Designing a minibinder against NrdR

The target was the transcriptional repressor NrdR from Methylacidiphilum infernorum.

Target sequence: MKCIKCGNMEDKVIDSRPIKEGKSIRRRRECLRCGYRFTTYEEVQEIELFVKKRNGSIEQFDRNKLMIGIQKALEKRPITQSQIEDFVDQIIEECSAEKSPIIPSFVIGTKVMNKLKTIDEVAFIRFASVYCKFHDAKDFMNVISELKMNEGPSKSVPMLLQASSK

Starting binder: GMSFEELIERALRYILKLLRKGLGGAKASELVRYIKELVEAAAEGDEDEMRELYEFLRDIVENEDDDEIDDFWPFDFI

Here is the predicted structure of the unmutated complex.
Amino acid sequence: MKCIKCGNMEDKVIDSRPIKEGKSIRRRRECLRCGYRFTTYEEVQEIELFVKKRNGSIEQFDRNKLMIGIQKALEKRPITQSQIEDFVDQIIEECSAEKSPIIPSFVIGTKVMNKLKTIDEVAFIRFASVYCKFHDAKDFMNVISELKMNEGPSKSVPMLLQASSK
Amino acid sequence: GMSFEELIERALRYILKLLRKGLGGAKASELVRYIKELVEAAAEGDEDEMRELYEFLRDIVENEDDDEIDDFWPFDFI
Repeated sequence: MKCIKCGNMEDKVIDSRPIKEGKSIRRRRECLRCGYRFTTYEEVQEIELFVKKRNGSIEQFDRNKLMIGIQKALEKRPITQSQIEDFVDQIIEECSAEKSPIIPSFVIGTKVMNKLKTIDEVAFIRFASVYCKFHDAKDFMNVISELKMNEGPSKSVPMLLQASSK
Repeated sequence: GMSFEELIERALRYILKLLRKGLGGAKASELVRYIKELVEAAAEGDEDEMRELYEFLRDIVENEDDDEIDDFWPFDFI
């Protein structure tokens, strides 16, 4: 770390303590040239994601906005807050694996719908009805056709679960 | 009367209105069943079934308690 007093680039760590429940490490450092002591904070670099909205504008990704939308879709469904948080974290992880830090909103929306399909059919339909902006019943019915009616015996596995084995 | 396409659109709008109220439990699952029936009737071109579904849904919506529809759904958050 460059010393703010003398500009030397070499220092030694004389103390380290975790803070913020281990999310950050506070380090006390001493410059090897002039002995000046200073404090640094070390955190895992958060992945910076941006969303390209349908109107072309770019906004910083907001985990809380995504969380609120998913919570609304799952309102009154038998899903715990911990499950919702894991869901959101999985979506963020998938978005972070993309080649670009700028993610089109339709990609995020598709990832959400695919996961809701495996979790709760009601939530999937609620989210799709809002996200897809249904002015055309054909568009909505095309999206819903992935839910396939369970017309056989009651023992049939719902096609709502993405069983994308291929 | 209404055209087949109008029946589809109006029945769909009624179902979506009910789903957006945040209904839970058996009522929410029942609405999903009605959506699947709508999709099947539309695919088969069954105007009689579609009309029956529309009238049934219309009666449900008109007899529903005056609960707030969630107009502040954050659909543009992504």

Every structure and binding effect described here was predicted by computation, and none was measured.

The first step changed the binder with Val32His in helix 2 and Asp70Tyr in a loop. The starting design had no reliable placement on the target, so neither original residue had known partners. The variant was inferior by the score. It too lacked a dependable pose, leaving no contacts to explain the result.

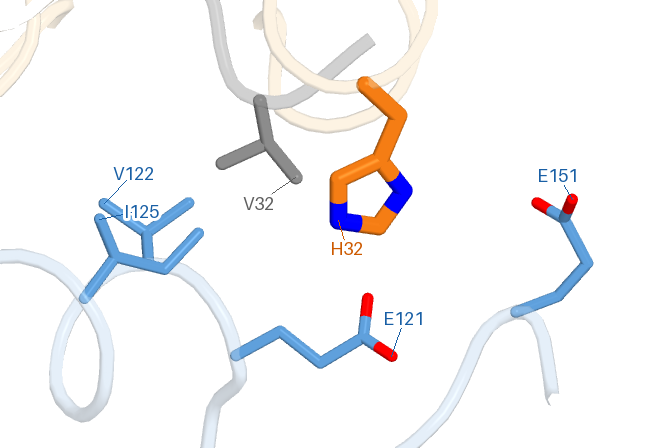
Val32His with target Glu121, Val122, Ile125 and Glu151; the old side chain is gray, the new one orange and the target blue. Throughout, dashed lines are the polar contacts of just the one model drawn; a bond that most other predictions lack is treated as absent in the text.

Step two tried Leu12Ser in helix 1 and Ala28Gln in helix 2, again with no known prior contacts. Predicted binding improved, and this became the working design. A credible pose emerged, with Ser12 against target Asp136 and Phe140, and Gln28 hydrogen bonding to target Arg77. A smaller residue at 12 or a polar reach from 28 may have helped seat the helices.

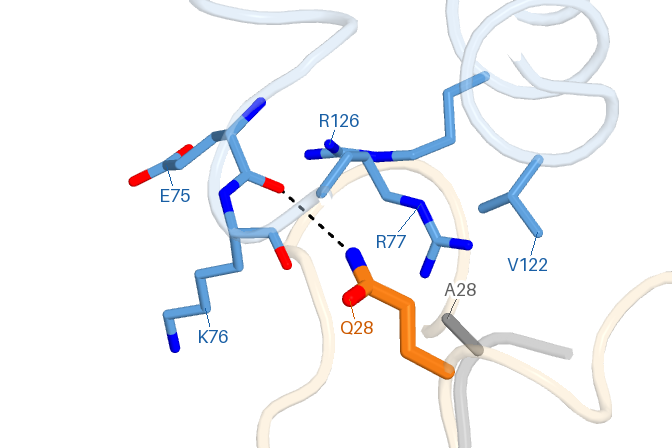
Ala28Gln with target Lys76, Arg77 and Arg126.

Step three combined Leu16Trp, Glu40Asp and Asp65Glu. Leu16, in helix 1, lay against target Phe134, His135 and Phe140, while Glu40 in helix 2 and the loop residue Asp65 had no lasting partners. The modelled interaction became much weaker, and the pose was no longer reliable. Tryptophan's bulk was a plausible cause, being the only change at an established contact.

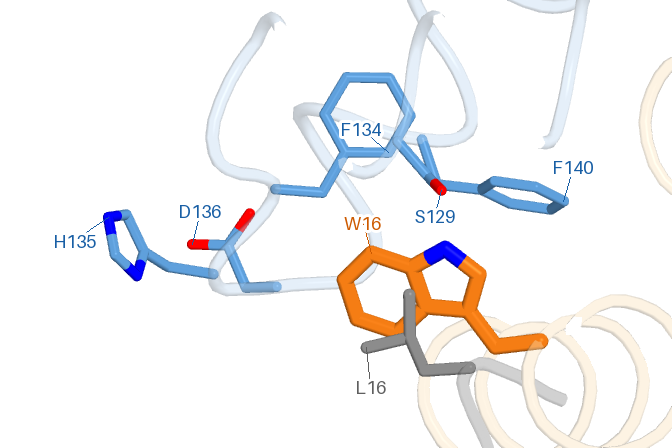
Leu16Trp with target Phe134, His135 and Phe140.

Step four made Leu16Tyr, at that same aromatic patch, with the loop changes Phe72Val and Phe75Met. Phe72 had no consistent contact, and Phe75 touched target Val130. Predicted binding fell sharply. With no trustworthy pose, a ring at 16 could not be separated from the loss of two rings in the loop.

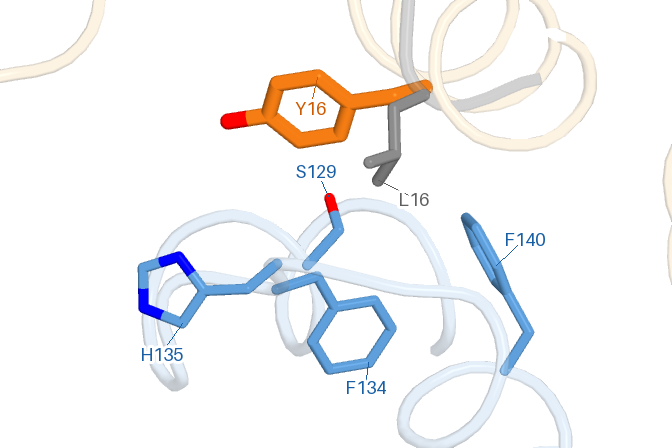
Leu16Tyr with target Ser129, Phe134 and Phe140.

Step five paired Leu16Trp with Arg20Met in helix 1, where the arginine hydrogen bonded to the backbone of target Ser129. This was far inferior by the score, and the placement again became uncertain. Methionine cannot donate that bond, which may have compounded crowding at 16.

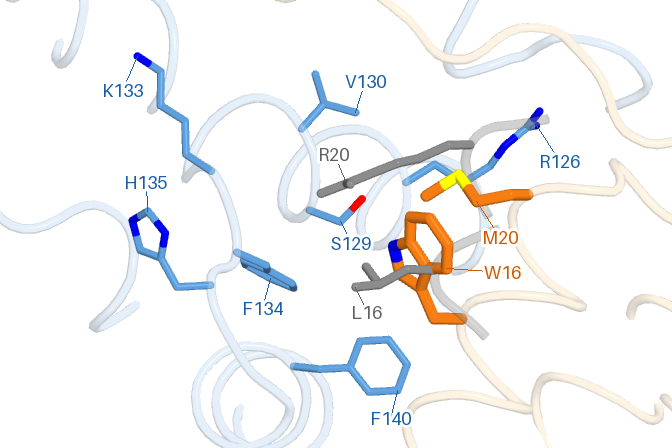
Arg20Met and Leu16Trp with target Ser129, Phe134 and Phe140.

Step six brought Ile35Ala, Asp70Ser and Phe77Leu. Ile35, in helix 2, touched target Ile125, Phe140 and Ile144. Asp70 had no stable partner, and Phe77, in the tail, met target Lys65, Leu66 and Phe127. The modelled interaction grew stronger, and all three were kept. Ala35 retained Phe140 and Ile144, Ser70 grazed target Lys72, and Leu77 retained Lys65. Binder Ile8 and Glu9 gained contacts, so trimming side chains perhaps let the helices settle differently.

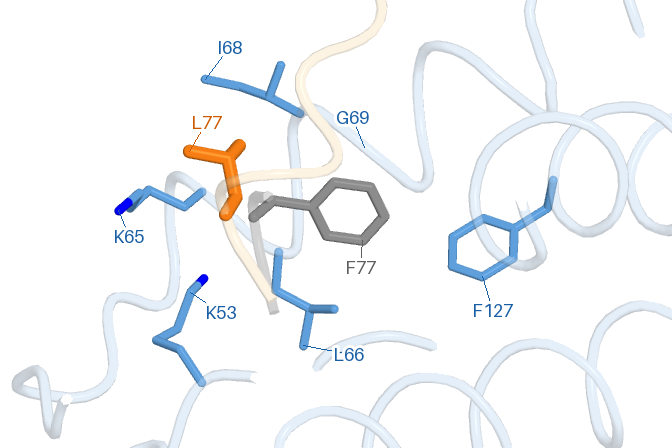
Phe77Leu with target Lys65, Leu66 and Phe127.

Step seven tested Leu16Trp alone, the leucine now resting on target Ser129. The change was expected to hurt binding. Tryptophan added contacts with target Phe134 and Phe140, but binder Arg20 lost its hydrogen bond to Ser129, and binder Glu9 its packing against target Asp136. The ring apparently gained its contacts at its neighbours' expense.

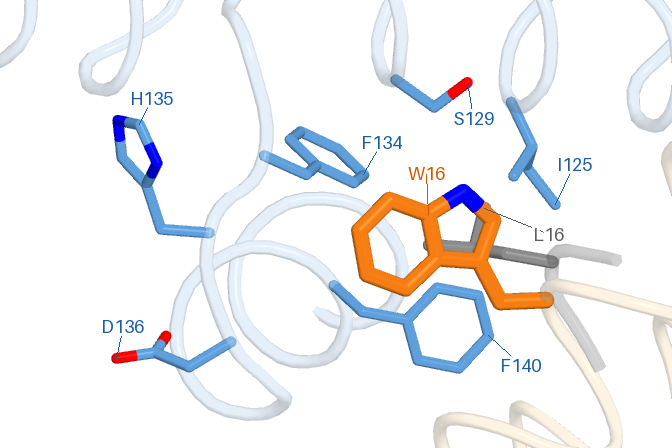
Leu16Trp with target Ser129, Phe134 and Phe140.

Step eight was Leu19Phe in helix 1. Leu19 sat against target Val122 and Ile125, its backbone bonded to target Arg126. Predicted binding was reduced. Phenylalanine kept these contacts and reached target Phe140, but binder Val32 lost Val122 and Ile125, and binder Lys36 lost its salt bridge to target Glu121. The larger ring probably nudged helix 2 away.

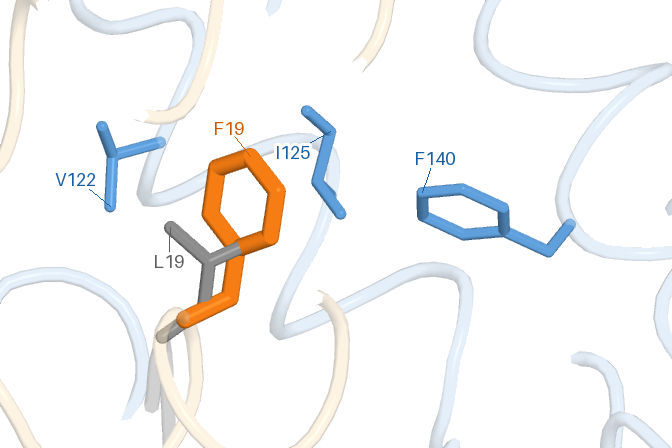
Leu19Phe with target Val122, Ile125 and Phe140.

Step nine made three loop changes, Gly25Leu, Phe75Ser and Leu77Tyr. On the target, Gly25 brushed Arg77, Phe75 touched Phe127 and Val130, and Leu77 touched Lys65. The result was superior by the score and became the working design. Leu25 met target Pro78, Ser75 made only glancing contacts, and Tyr77 covered target Gly69, Phe127 and Val130. Binder Asp76 gained salt bridges to target Lys53 and Lys65. The tail seemed to have rearranged, with 77 taking over the hydrophobic patch from 75.

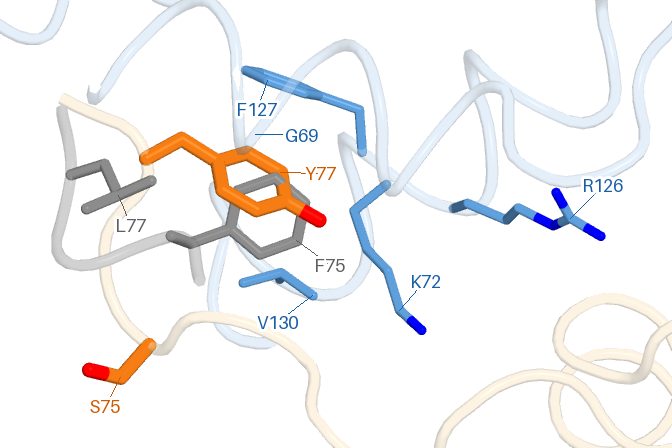
Leu77Tyr and Phe75Ser with target Gly69, Phe127 and Val130, the old binder laid onto the new pose.

Step ten combined Ser12Val with Trp73Glu, Pro74Val and Ser75Ile in the tail. Ser12 touched target Ala137 and Phe140, and Trp73 lay on target Lys72, Arg126 and Val130. Pro74 and Ser75 made only light contact. The modelled interaction weakened. Val12 kept the same partners, Val74 met Val130, Ile75 found nothing lasting, and Glu73 only skimmed Val130. Losing tryptophan's broad surface was the likeliest cost.

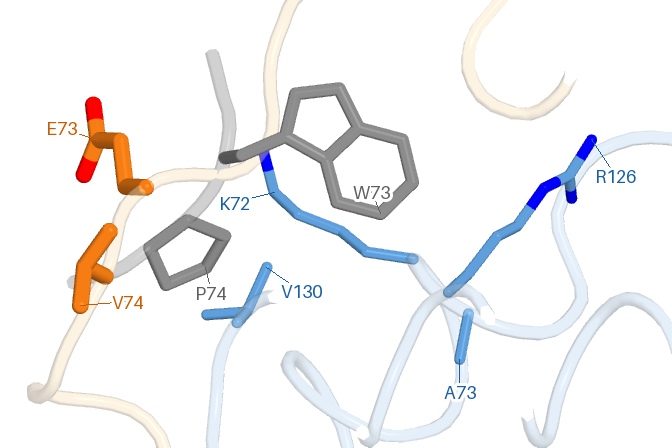
Trp73Glu and Pro74Val with target Lys72, Arg126 and Val130.

Step eleven tried Gly22Ser, Lys36Val and Asp67Tyr. The loop residues Gly22 and Asp67 grazed target Lys76. Lys36, in helix 2, formed salt bridges with target Glu121 and Glu151 and lay along Ile144 and Lys148. Together these changes were expected to hurt. Ser22 gained a hydrogen bond to Lys76, Tyr67 had no regular partner, and Val36 kept only Lys148. One new bond probably could not repay two lost charge pairs.

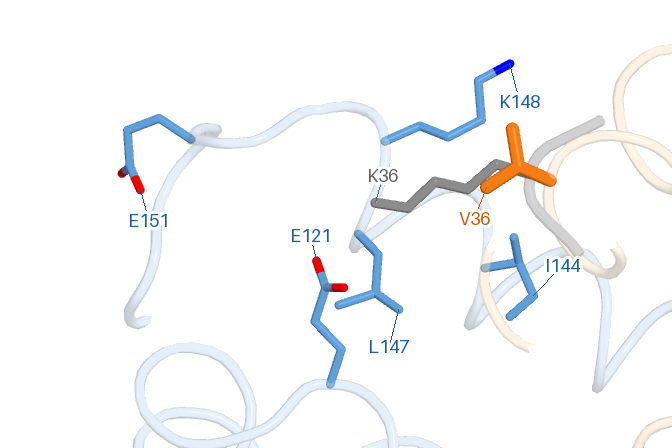
Lys36Val with target Glu121, Lys148 and Glu151.

Step twelve made Arg13Val and Leu16Met in helix 1. Arg13 hydrogen bonded to the backbone of target His135, and Leu16 touched target Ser129. Predicted binding declined. Met16 added target Phe134 and Phe140, while Val13 fell out of contact. Extra packing at 16 again came without an overall gain, though the missing hydrogen bond may have been responsible.

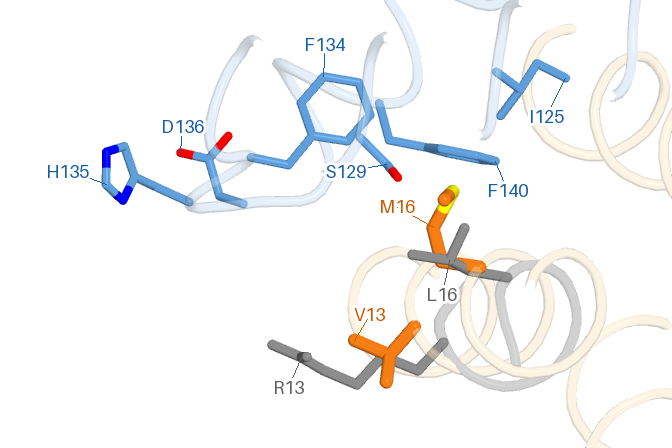
Leu16Met and Arg13Val with target Ser129, Phe134, His135 and Phe140.

Step thirteen joined Ser12Lys, Leu25Met, Asp67Pro and Tyr77Leu. On the target, Ser12 touched Ala137 and Phe140, Leu25 met Pro78, Asp67 brushed Lys76, and Tyr77 covered Gly69, Phe127 and Val130. The modelled interaction was far weaker. Lys12 kept its partners, Met25 and Pro67 had none, and Leu77 held Phe127 and Val130. Several helix 1 contacts shifted, perhaps to accommodate lysine, but no single cause stood out.

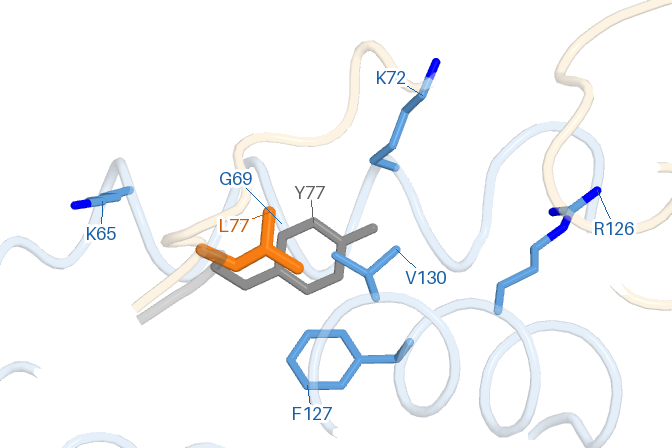
Tyr77Leu with target Gly69, Phe127 and Val130.

Step fourteen introduced Ala26Gly in a loop and Ser29Asp, Glu40Asp and Ala41Ile in helix 2. Only Glu40 had a steady partner, a salt bridge to target Lys148. Predicted binding improved, and the set was carried forward. Asp40 preserved that bridge, Asp29 formed another with target Arg77, and Gly26 and Ile41 remained without partners. Binder Gln28 switched from Arg77 to target Arg126, and binder Val32 regained target Val122 and Ile125. The added charge pair and reseated helix may both have contributed.

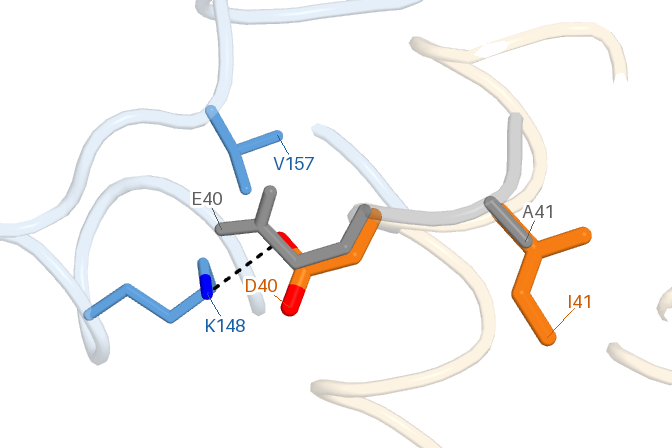
Glu40Asp and Ala41Ile with target Lys148 and Val157.

Step fifteen made Tyr77Leu alone, replacing the ring that covered target Gly69, Phe127 and Val130. It proved superior by the score and was kept. Leucine traded Gly69 for target Tyr131, suggesting a better fit to this hydrophobic patch, even though binder Asp76 now lay near the like-charged target Glu59. The drop in step thirteen therefore probably came from the accompanying changes.

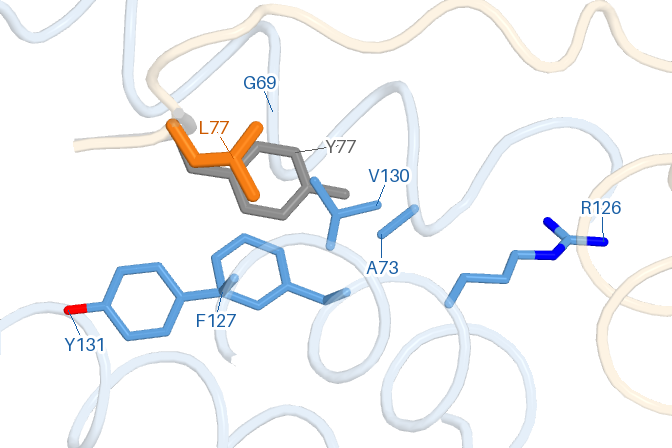
Tyr77Leu with target Phe127, Val130 and Tyr131.

That design was the best overall, far superior to the start by the score and with a confidently predicted interface.

Final binder: GMSFEELIERASRYILKLLRKGLGLGKQDELVRYAKELVDIAAEGDEDEMRELYEFLRDIVENEDDDEISDFWPSDLI

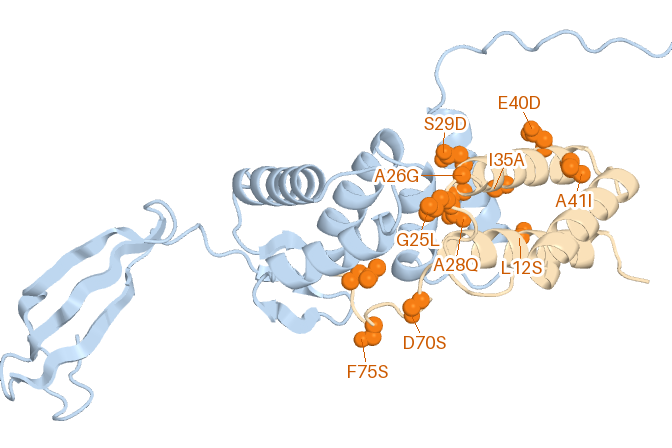
The final complex, with the target pale blue, the binder pale orange and side chains differing from the start as orange spheres.

For this target, the predictions favored modest side chains over the hydrophobic surface of Val122, Ile125, Phe140 and Ile144, supplied by binder Ser12, Ile15, Leu19, Val32 and Ala35, with Leu16 nearby. Around these they favored binder Arg13 and Arg20 bonding to target His135 and Ser129, binder Lys36 between target Glu121 and Glu151, and acids at binder 29, 40 and 76 facing the target's basic residues. In the tail they favored a broad aromatic at 73 and leucine at 77, both against target Phe127 and Val130.

The clearest things to avoid were tryptophan at binder 16 and phenylalanine at 19, each predicted to weaken binding alone despite touching more of the target. Removing Arg13, Arg20, Lys36 or Trp73 also looked unfavorable, although those changes, like most of the favored ones, were tested only in combination.